# Fitting a minibinder to an Aquimarina STAS/SEC14 domain

A phenylalanine at the end of a helix was the most distinctive residue of this site on the target, a STAS/SEC14 domain-containing protein from Aquimarina. With a nearby isoleucine and leucine, it formed a hydrophobic patch bordered by polar side chains.

Target sequence: MIATYDLDFCHIQIYNDYLVVTMNEGITVVPEHQNIMPGLVEQHFKNKPFVYISNRIHSYSVNPTTHLKSSKIENLIGIAVVSDNTLQKNQTKIEKAFFSKAFEYFTTMEEALQWKDSMIKNHSH

Starting minibinder, 64 residues: QSFRDEVARYSDEEVYEEIYRILRELYPGLSEERLERFRATLPEVDIETLRDFLAELMEERARR

Predicted starting complex, target first:
Amino acid sequence: MIATYDLDFCHIQIYNDYLVVTMNEGITVVPEHQNIMPGLVEQHFKNKPFVYISNRIHSYSVNPTTHLKSSKIENLIGIAVVSDNTLQKNQTKIEKAFFSKAFEYFTTMEEALQWKDSMIKNHSH
Amino acid sequence: QSFRDEVARYSDEEVYEEIYRILRELYPGLSEERLERFRATLPEVDIETLRDFLAELMEERARR
């Protein structure tokens, strides 16, 4: 783990080729929350591919149009959602339609990290 | 709460129609490919999830 951030609405853990974002309980994720991303990308992922892992351990929702904004981040190559909640699984089907690159749902962090490794390996070939 | 309560009174058809209307209003440059990907999710997603989405779109519109 390279860095951590505690913001008003989430906790962020930074790694070499991925970040893990945990939204606080009761948050609805909206496109404006992505305003933090340009600074993080410039500081930690400049000129290299990375994966965003949404660790959904709390009861919260995502406005799927948020991912239209996520799609504009050129070196973000995939989004993984980690949740064992069936409602989150259904929600991610809509979210996937609004993201321009790879978007996958997993029930465990271990699976998401394996997928991240595959995504980074295939991108770097 | 308030938009979700309003959407709960919509028929299923009204939910579909309003989602498309608001998406086109908020994102007039949204590609036909993106709209087709969203349309393809409709048989796989329950209507309550679509009501939640519509309520979020109404909130997004209100913030603009």

The binder began with Leu23, Arg34, Phe38 and Phe53 gathered around that phenylalanine, target Phe98. The loop after binder helix 2 lay against target Thr65 and Leu68, while helix 4 reached past target Asn63 to Val30 and Glu32.

All structures and binding effects described here were computed by structure prediction, not measured at the bench. Each variant was made from the template, meaning the best design up to that point.

## p.Tyr27Leu

Binder Tyr27, in the loop after helix 2, hydrogen-bonded to target Thr65 and rested against both Thr65 and Leu68. Replacing it with leucine was predicted to destabilize the complex severely, and the starting design remained the template.

The variant could not be placed reliably on the target. Leucine is hydrophobic but has neither a flat ring nor a polar group, so hydrophobicity alone was apparently insufficient here.

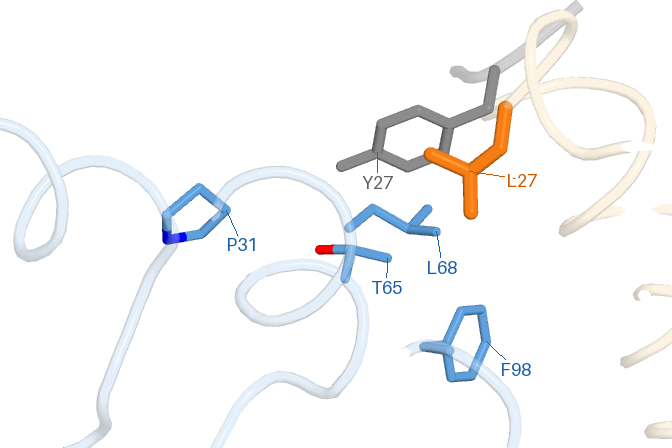
Binder p.Tyr27Leu, with the old side chain in gray, the new one in orange, and target Pro31, Thr65, Leu68 and Phe98 in blue. Each close-up shows one of several predicted models, with close polar atoms joined by dashes; the description keeps to bonds found in a majority of the models.

## p.Arg34Lys

Arg34, on binder helix 3, lay against target Phe98. With lysine there, the design was expected to be a much weaker binder and was set aside.

No dependable binding mode emerged, although the positive charge was preserved. Arginine's flat guanidinium group may have suited the aromatic neighbor better than lysine's ammonium tip.

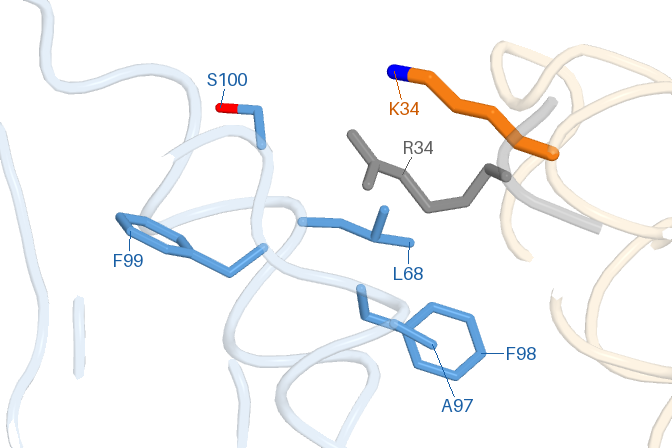
Binder p.Arg34Lys, superimposed on the template's pose, near target Leu68, Ala97, Phe98 and Phe99.

## p.Phe38Ile

Isoleucine replaced Phe38 of binder helix 3, whose ring bridged target Ile94 and Phe98. The substitution was predicted to destabilize the complex and was not kept.

Ile38 touched target Ala97 and Phe98 but no longer reached Ile94. Binder Arg37 also lost its contact with target Ala97 and its hydrogen bonds to the backbone of Lys96 and Phe99. The shorter, branched side chain probably changed how the helix sat.

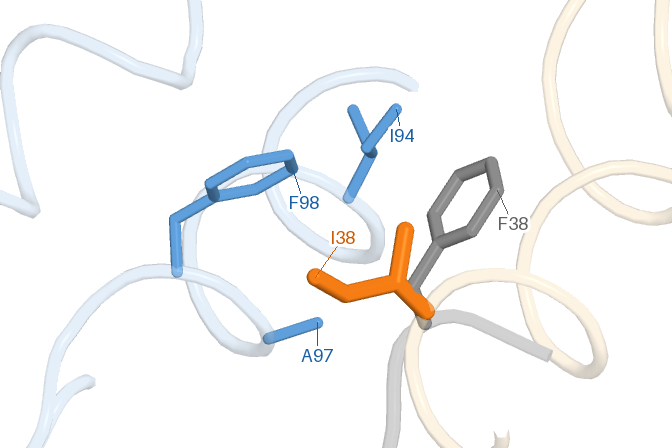
Binder p.Phe38Ile beside target Ile94, Ala97 and Phe98.

## p.Val45Asp

Binder Val45, in the loop between helices 3 and 4, nestled against target Lys93 and Ile94. The aspartate variant was expected to be a far weaker binder, so valine stayed.

Its position on the target was unresolved. A nearby lysine might seem to invite a carboxylate, but removing water from that charge beside Ile94 probably cost more than any ion pair could repay.

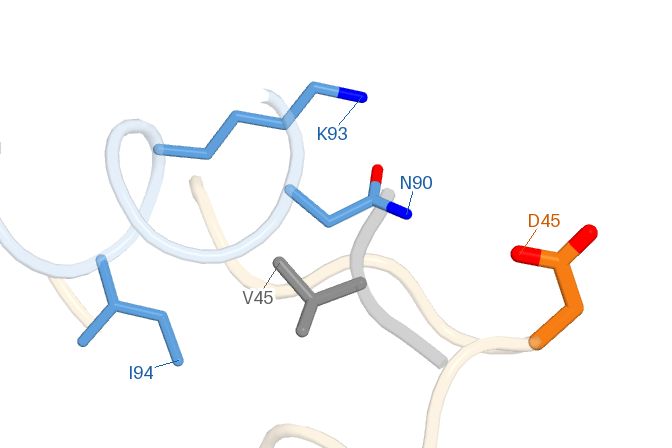
Binder p.Val45Asp, overlaid on the template's pose, with target Asn90, Lys93 and Ile94.

## p.Leu30Ile

Leu30, a binder loop residue in contact with target Leu68, was exchanged for its isomer isoleucine. This was predicted to stabilize the complex, and the variant became the template.

Ile30 only grazed target Leu68 and Phe98, so direct contacts did not explain the gain. Branching closer to the backbone may have favored a useful loop conformation.

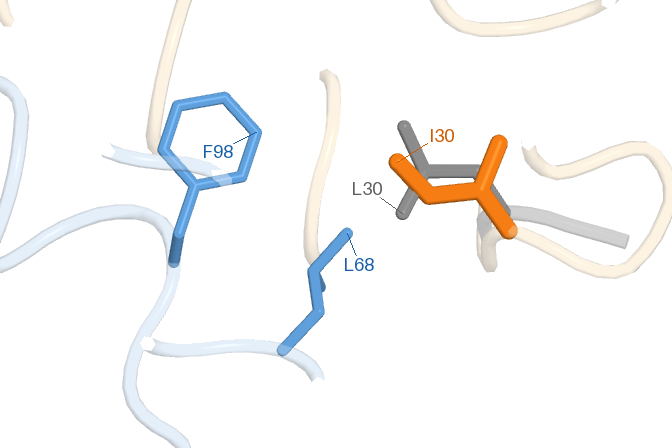
Binder p.Leu30Ile next to target Leu68 and Phe98.

## p.Tyr27His, p.Arg34Thr and p.Thr41Ala

Histidine, threonine and alanine replaced binder Tyr27, Arg34 and Thr41, respectively. In the template, Tyr27 touched target Thr65 and Leu68 and hydrogen-bonded to the former. Arg34 leaned on target Leu68 and Phe98 and bonded to the Phe98 backbone, while Thr41, also on helix 3, brushed target Lys93, Ile94 and Ala97. The combination was expected to be a stronger binder, and all three substitutions were carried forward.

His27 still met target Thr65 and Leu68, and Thr34 met Phe98, both without the earlier hydrogen bonds. Ala41 just reached target Lys93. Binder Ile30 now settled against Phe98, perhaps because the smaller residue at 34 made room, though this variant could not assign the gain to any one substitution.

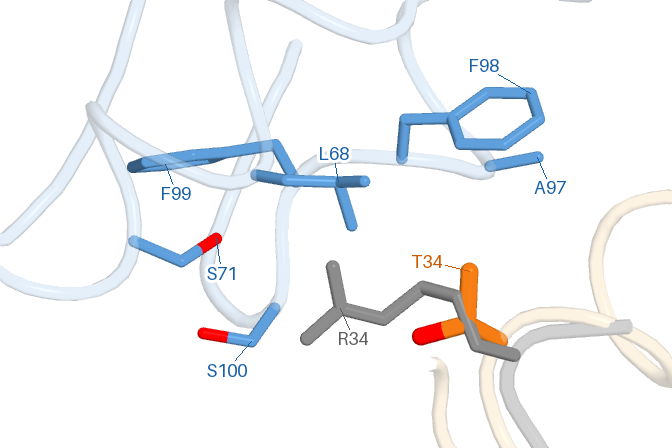
Binder p.Arg34Thr among target Leu68, Ser71, Ala97, Phe98 and Phe99.

## p.Arg37Pro, p.Asp46Ser and p.Glu56Phe

Binder Arg37, on helix 3, lay against target Ala97 and hydrogen-bonded to its backbone. Loop residue Asp46 skimmed target Asn90, and Glu56 on helix 4 touched target Asn63. Changing them to proline, serine and phenylalanine was predicted to destabilize the complex greatly, and none was retained.

Pro37 kept the Ala97 contact without the hydrogen bond, and Ser46 made no lasting contact. Phe56 spread across target Thr28, Ser61, Val62 and Asn63. Elsewhere, binder His27 left target Thr65, and binder Ile30 and Thr34 left Phe98. Proline, which lacks the amide hydrogen used in helical bonding, was a plausible cause but was not tested alone.

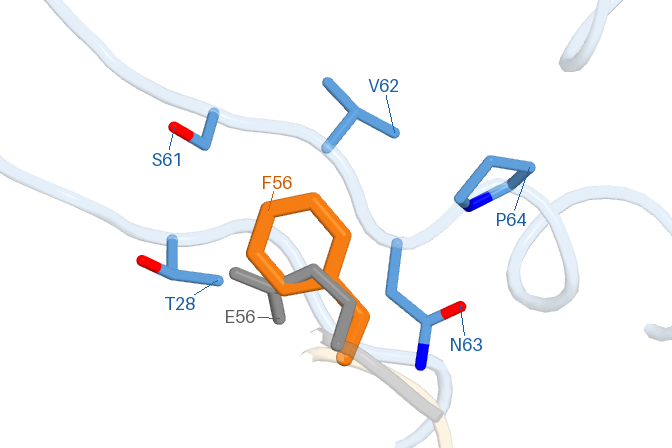
Binder p.Glu56Phe with target Thr28, Ser61, Val62, Asn63 and Pro64.

## p.Arg37His

Here binder Arg37, with its packing and backbone hydrogen bond at target Ala97, was changed on its own to histidine. A much weaker binder was expected, and the template stood.

His37 still touched Ala97 but made no hydrogen bond. Histidine and proline thus shared the same loss, suggesting that arginine mattered as a donor long enough to reach the target backbone.

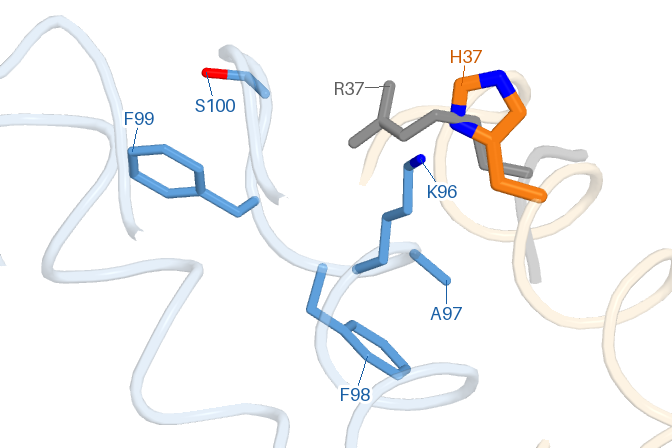
Binder p.Arg37His alongside the target stretch from Lys96 to Ser100.

## p.Asp46Gly, p.Leu50Met and p.Asp52Lys

Binder Asp46 made only glancing contact with target Asn90, as did Leu50 of helix 4 with target Ile94. Asp52, on the same helix, had no consistent partner on the target. With glycine, methionine and lysine in their respective places, the predicted stability of the complex was essentially unchanged, and the template was kept.

Met50 rested on Ile94, Lys52 hydrogen-bonded to target Ser61, and Gly46 made no steady contact. The cost of ordering flexible side chains and a looser loop may have offset the new interactions.

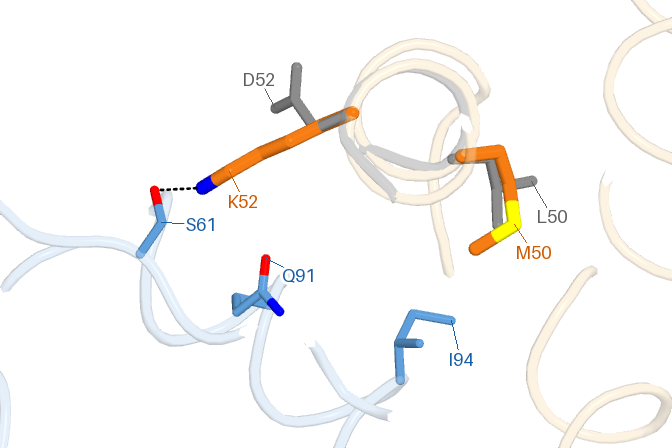
Binder p.Asp52Lys and p.Leu50Met with target Ser61, Gln91 and Ile94.

## p.Ile22Leu

Ile22, on binder helix 2, had no persistent contact with the target. The leucine variant was expected to bind about as well as the template and was not adopted.

Leu22 likewise stayed clear of the target. The helix presumably accommodated either isomer without disturbing the binding face.

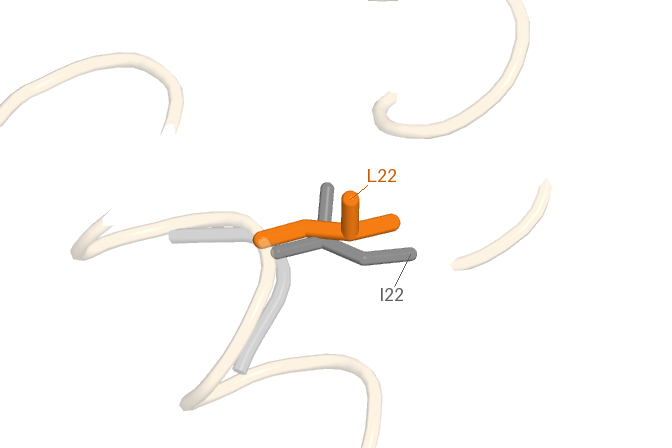
Binder p.Ile22Leu, with no target residue near enough to be drawn.

## p.His27Tyr

This substitution restored the original tyrosine in place of binder His27, which sat against target Thr65 and Leu68. It was predicted neither to stabilize nor to destabilize the complex appreciably, so histidine remained.

Tyr27 kept those contacts and regained the hydrogen bond to Thr65, while binder Ile30 slipped off target Phe98. Set beside the leucine variant, this suggested that a polar aromatic ring mattered more than that particular bond. It also implied that histidine was not the main source of the earlier three-substitution gain.

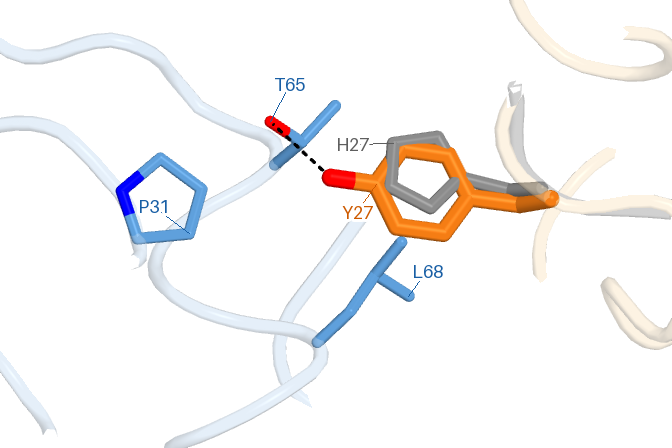
Binder p.His27Tyr near target Pro31, Thr65 and Leu68.

## p.Ile30Thr, p.Ala41Arg and p.Val45Thr

Threonines replaced binder Ile30 and Val45, which contacted target Phe98 and Ile94 respectively, and arginine replaced Ala41, which lightly touched target Lys93. Together they were predicted to destabilize the complex markedly, and the variant was dropped.

There was no trustworthy arrangement to inspect. The threonines may have brought hydroxyls against hydrophobic surface, and the arginine a positive charge near Lys93, but these effects could not be separated.

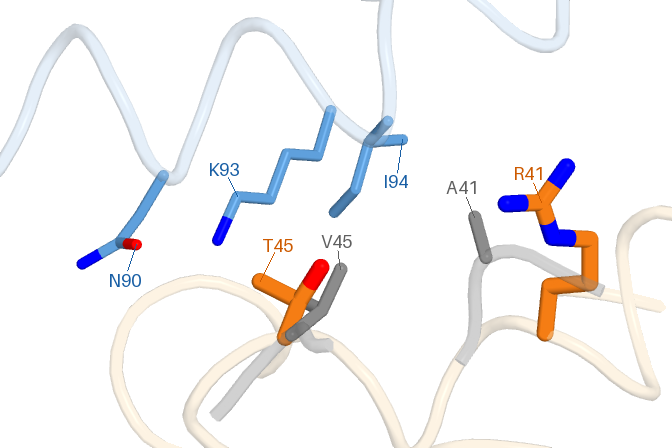
Binder p.Val45Thr and p.Ala41Arg, placed onto the template's pose, with target Asn90, Lys93 and Ile94.

## p.Leu23Phe

Leu23 reached from binder helix 2 to target Phe98. Enlarging it to phenylalanine was expected to give a far weaker binder, and leucine was retained.

Phe23 touched target Thr65 as well as Phe98, but its neighbors lost their hold. Binder His27 parted from target Leu68, Ile30 from Phe98, and Phe38 from Ile94. The ring probably acted as a wedge in an already filled space.

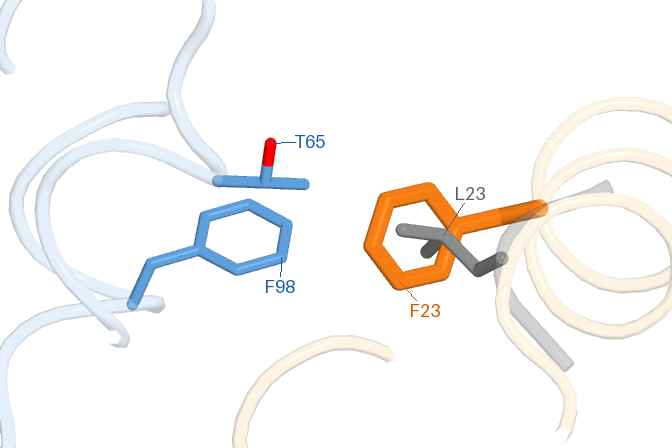
Binder p.Leu23Phe beside target Thr65 and Phe98.

## p.Phe38Val

Binder Phe38, still spanning target Ile94 and Phe98, was changed to valine. This was predicted to destabilize the complex, leaving the template as it was.

Val38 reached only Phe98. Binder Ile30 lost its contact with target Phe98, Glu60 its hydrogen bond to Thr65, and Arg63 its contact with Val30. As with isoleucine, a smaller, branched residue seemed unable to bridge the patch, with effects well beyond its own position.

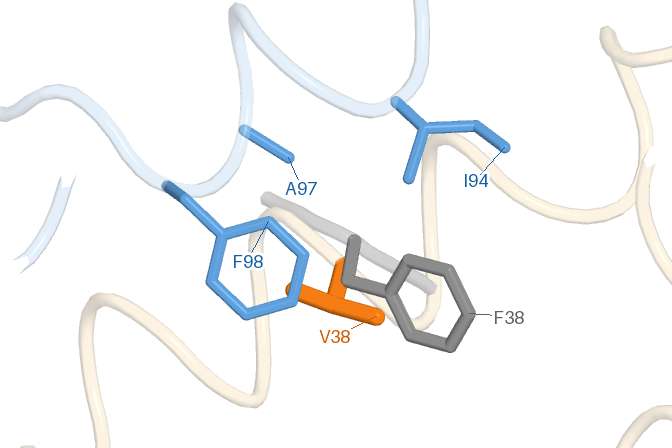
Binder p.Phe38Val with target Ile94, Ala97 and Phe98.

## p.Leu23Tyr

Tyrosine took the place of binder Leu23 against target Phe98. The result was expected to be a much weaker binder and was discarded.

The prediction gave no convincing placement. Tyrosine probably shared phenylalanine's excess bulk, while adding a hydroxyl that would need a partner if buried.

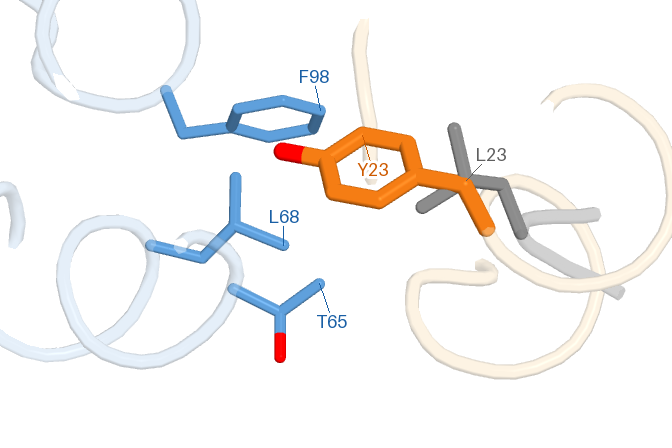
Binder p.Leu23Tyr, superimposed on the template's pose, near target Thr65, Leu68 and Phe98.

## p.Thr34Trp

Binder Thr34, which abutted target Phe98, became tryptophan. A large destabilization of the complex was predicted, so threonine stayed.

The binding geometry was too uncertain to interpret, but a rigid indole may have crowded Phe98. Size alone could not explain this position, since arginine had been accommodated where lysine had not. Shape probably mattered too.

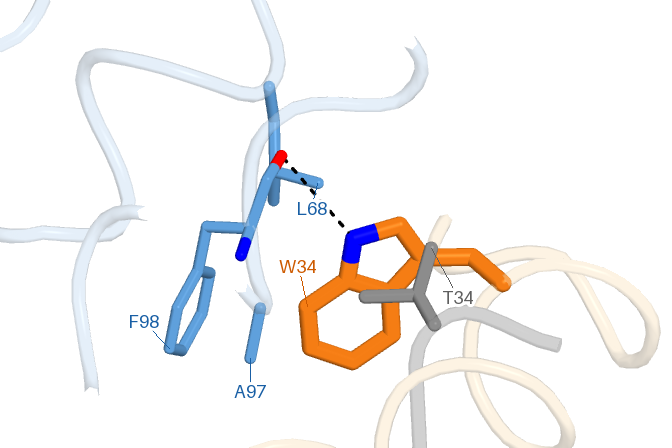
Binder p.Thr34Trp next to target Leu68, Ala97 and Phe98.

## p.Asp52Arg, p.Glu56Asn and p.Glu60Gln

Three acidic residues on binder helix 4 became arginine, asparagine and glutamine. Asp52 had no regular target contact, Glu56 lay against target Asn63, and Glu60 hydrogen-bonded to target Asn63 and Thr65. The variant was expected to be a weaker binder and was not taken forward.

Arg52 found no steady partner, Asn56 bonded to target Ser61, and Gln60 kept only the bond to Asn63. Binder Ile30 and Arg63 also drew away from target Phe98 and Val30, respectively. Losing the Thr65 bond may have contributed, although the helix's charge changed substantially at the same time.

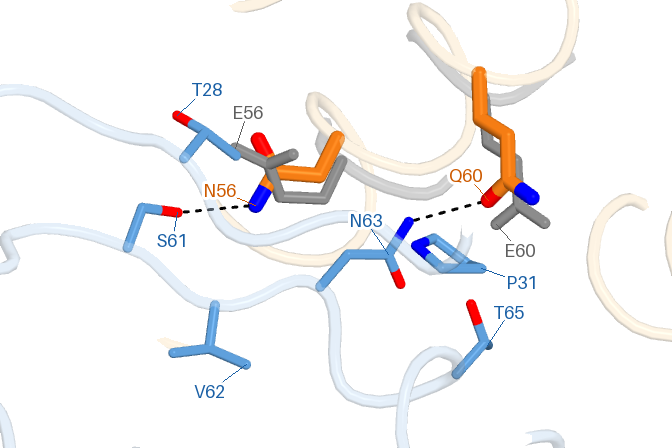
Binder p.Glu60Gln and p.Glu56Asn among target Thr28, Ser61, Asn63 and Thr65.

## p.Glu56Leu

Binder Glu56, resting on target Asn63, was changed alone to leucine. The substitution was predicted to stabilize the complex, and this variant became the template.

Leu56 lay against the same residue. Glutamate had made no hydrogen bond or salt bridge to the target, so leucine probably supplied the packing without the cost of partly burying a charge. Its preference for helices may also have helped.

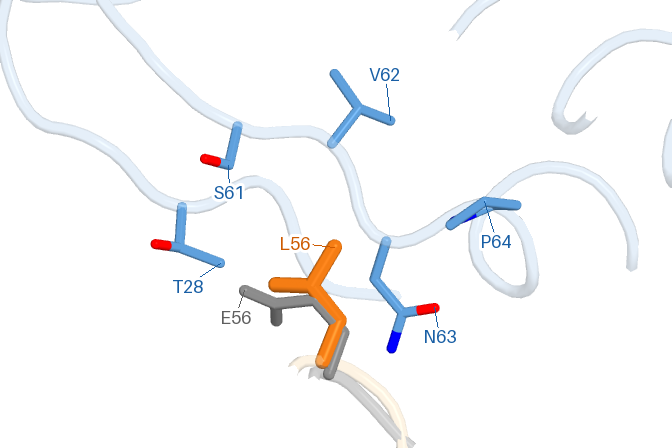
Binder p.Glu56Leu beside target Thr28, Ser61, Val62, Asn63 and Pro64.

## The resulting design

The best design combined p.Tyr27His, p.Leu30Ile, p.Arg34Thr, p.Thr41Ala and p.Glu56Leu. It was expected to be a far stronger binder than the starting design, and its interface was modelled with confidence.

Final sequence: QSFRDEVARYSDEEVYEEIYRILRELHPGISEETLERFRAALPEVDIETLRDFLALLMEERARR

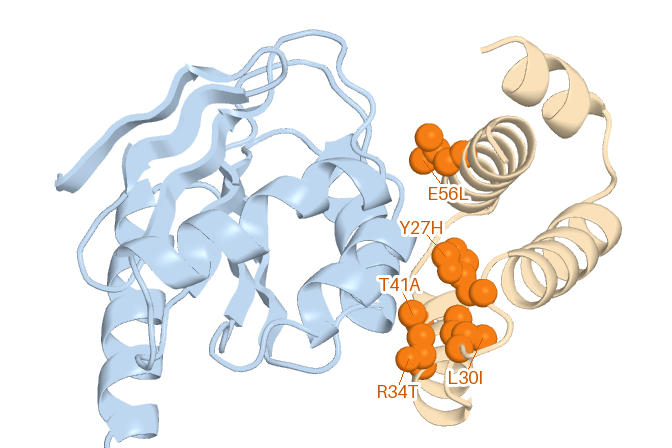
The whole final complex, with the target in pale blue, the binder in pale orange, and side chains that differ from the start as orange spheres.

## What the target wanted from a binder

The predictions favored a closely fitted hydrophobic surface over target Phe98, Ile94 and Leu68. On the binder, that meant leucine at 23, isoleucine at 30, a full phenylalanine ring at 38 and nonpolar valine at 45, with a compact threonine fitting well at 34. Binder Thr49 and Phe53 completed this surface but were never varied.

Around that center, the predictions favored histidine or tyrosine at binder position 27, arginine at 37 to reach the target backbone, and leucine over glutamate at 56. Binder Glu60 kept its hydrogen bonds to target Asn63 and Thr65, though its contribution was never isolated. The substitutions at binder positions 22, 46, 50 and 52 that left these residues untouched made little predicted difference.

The changes to avoid, by these predictions, were aromatic bulk at binder position 23, leucine at 27, lysine or tryptophan at 34, a shorter side chain at 37 or 38, and a negative charge at 45. Extra contacts at a substituted residue were a poor guide, and the better designs were those that kept the surrounding fit to target Phe98 intact.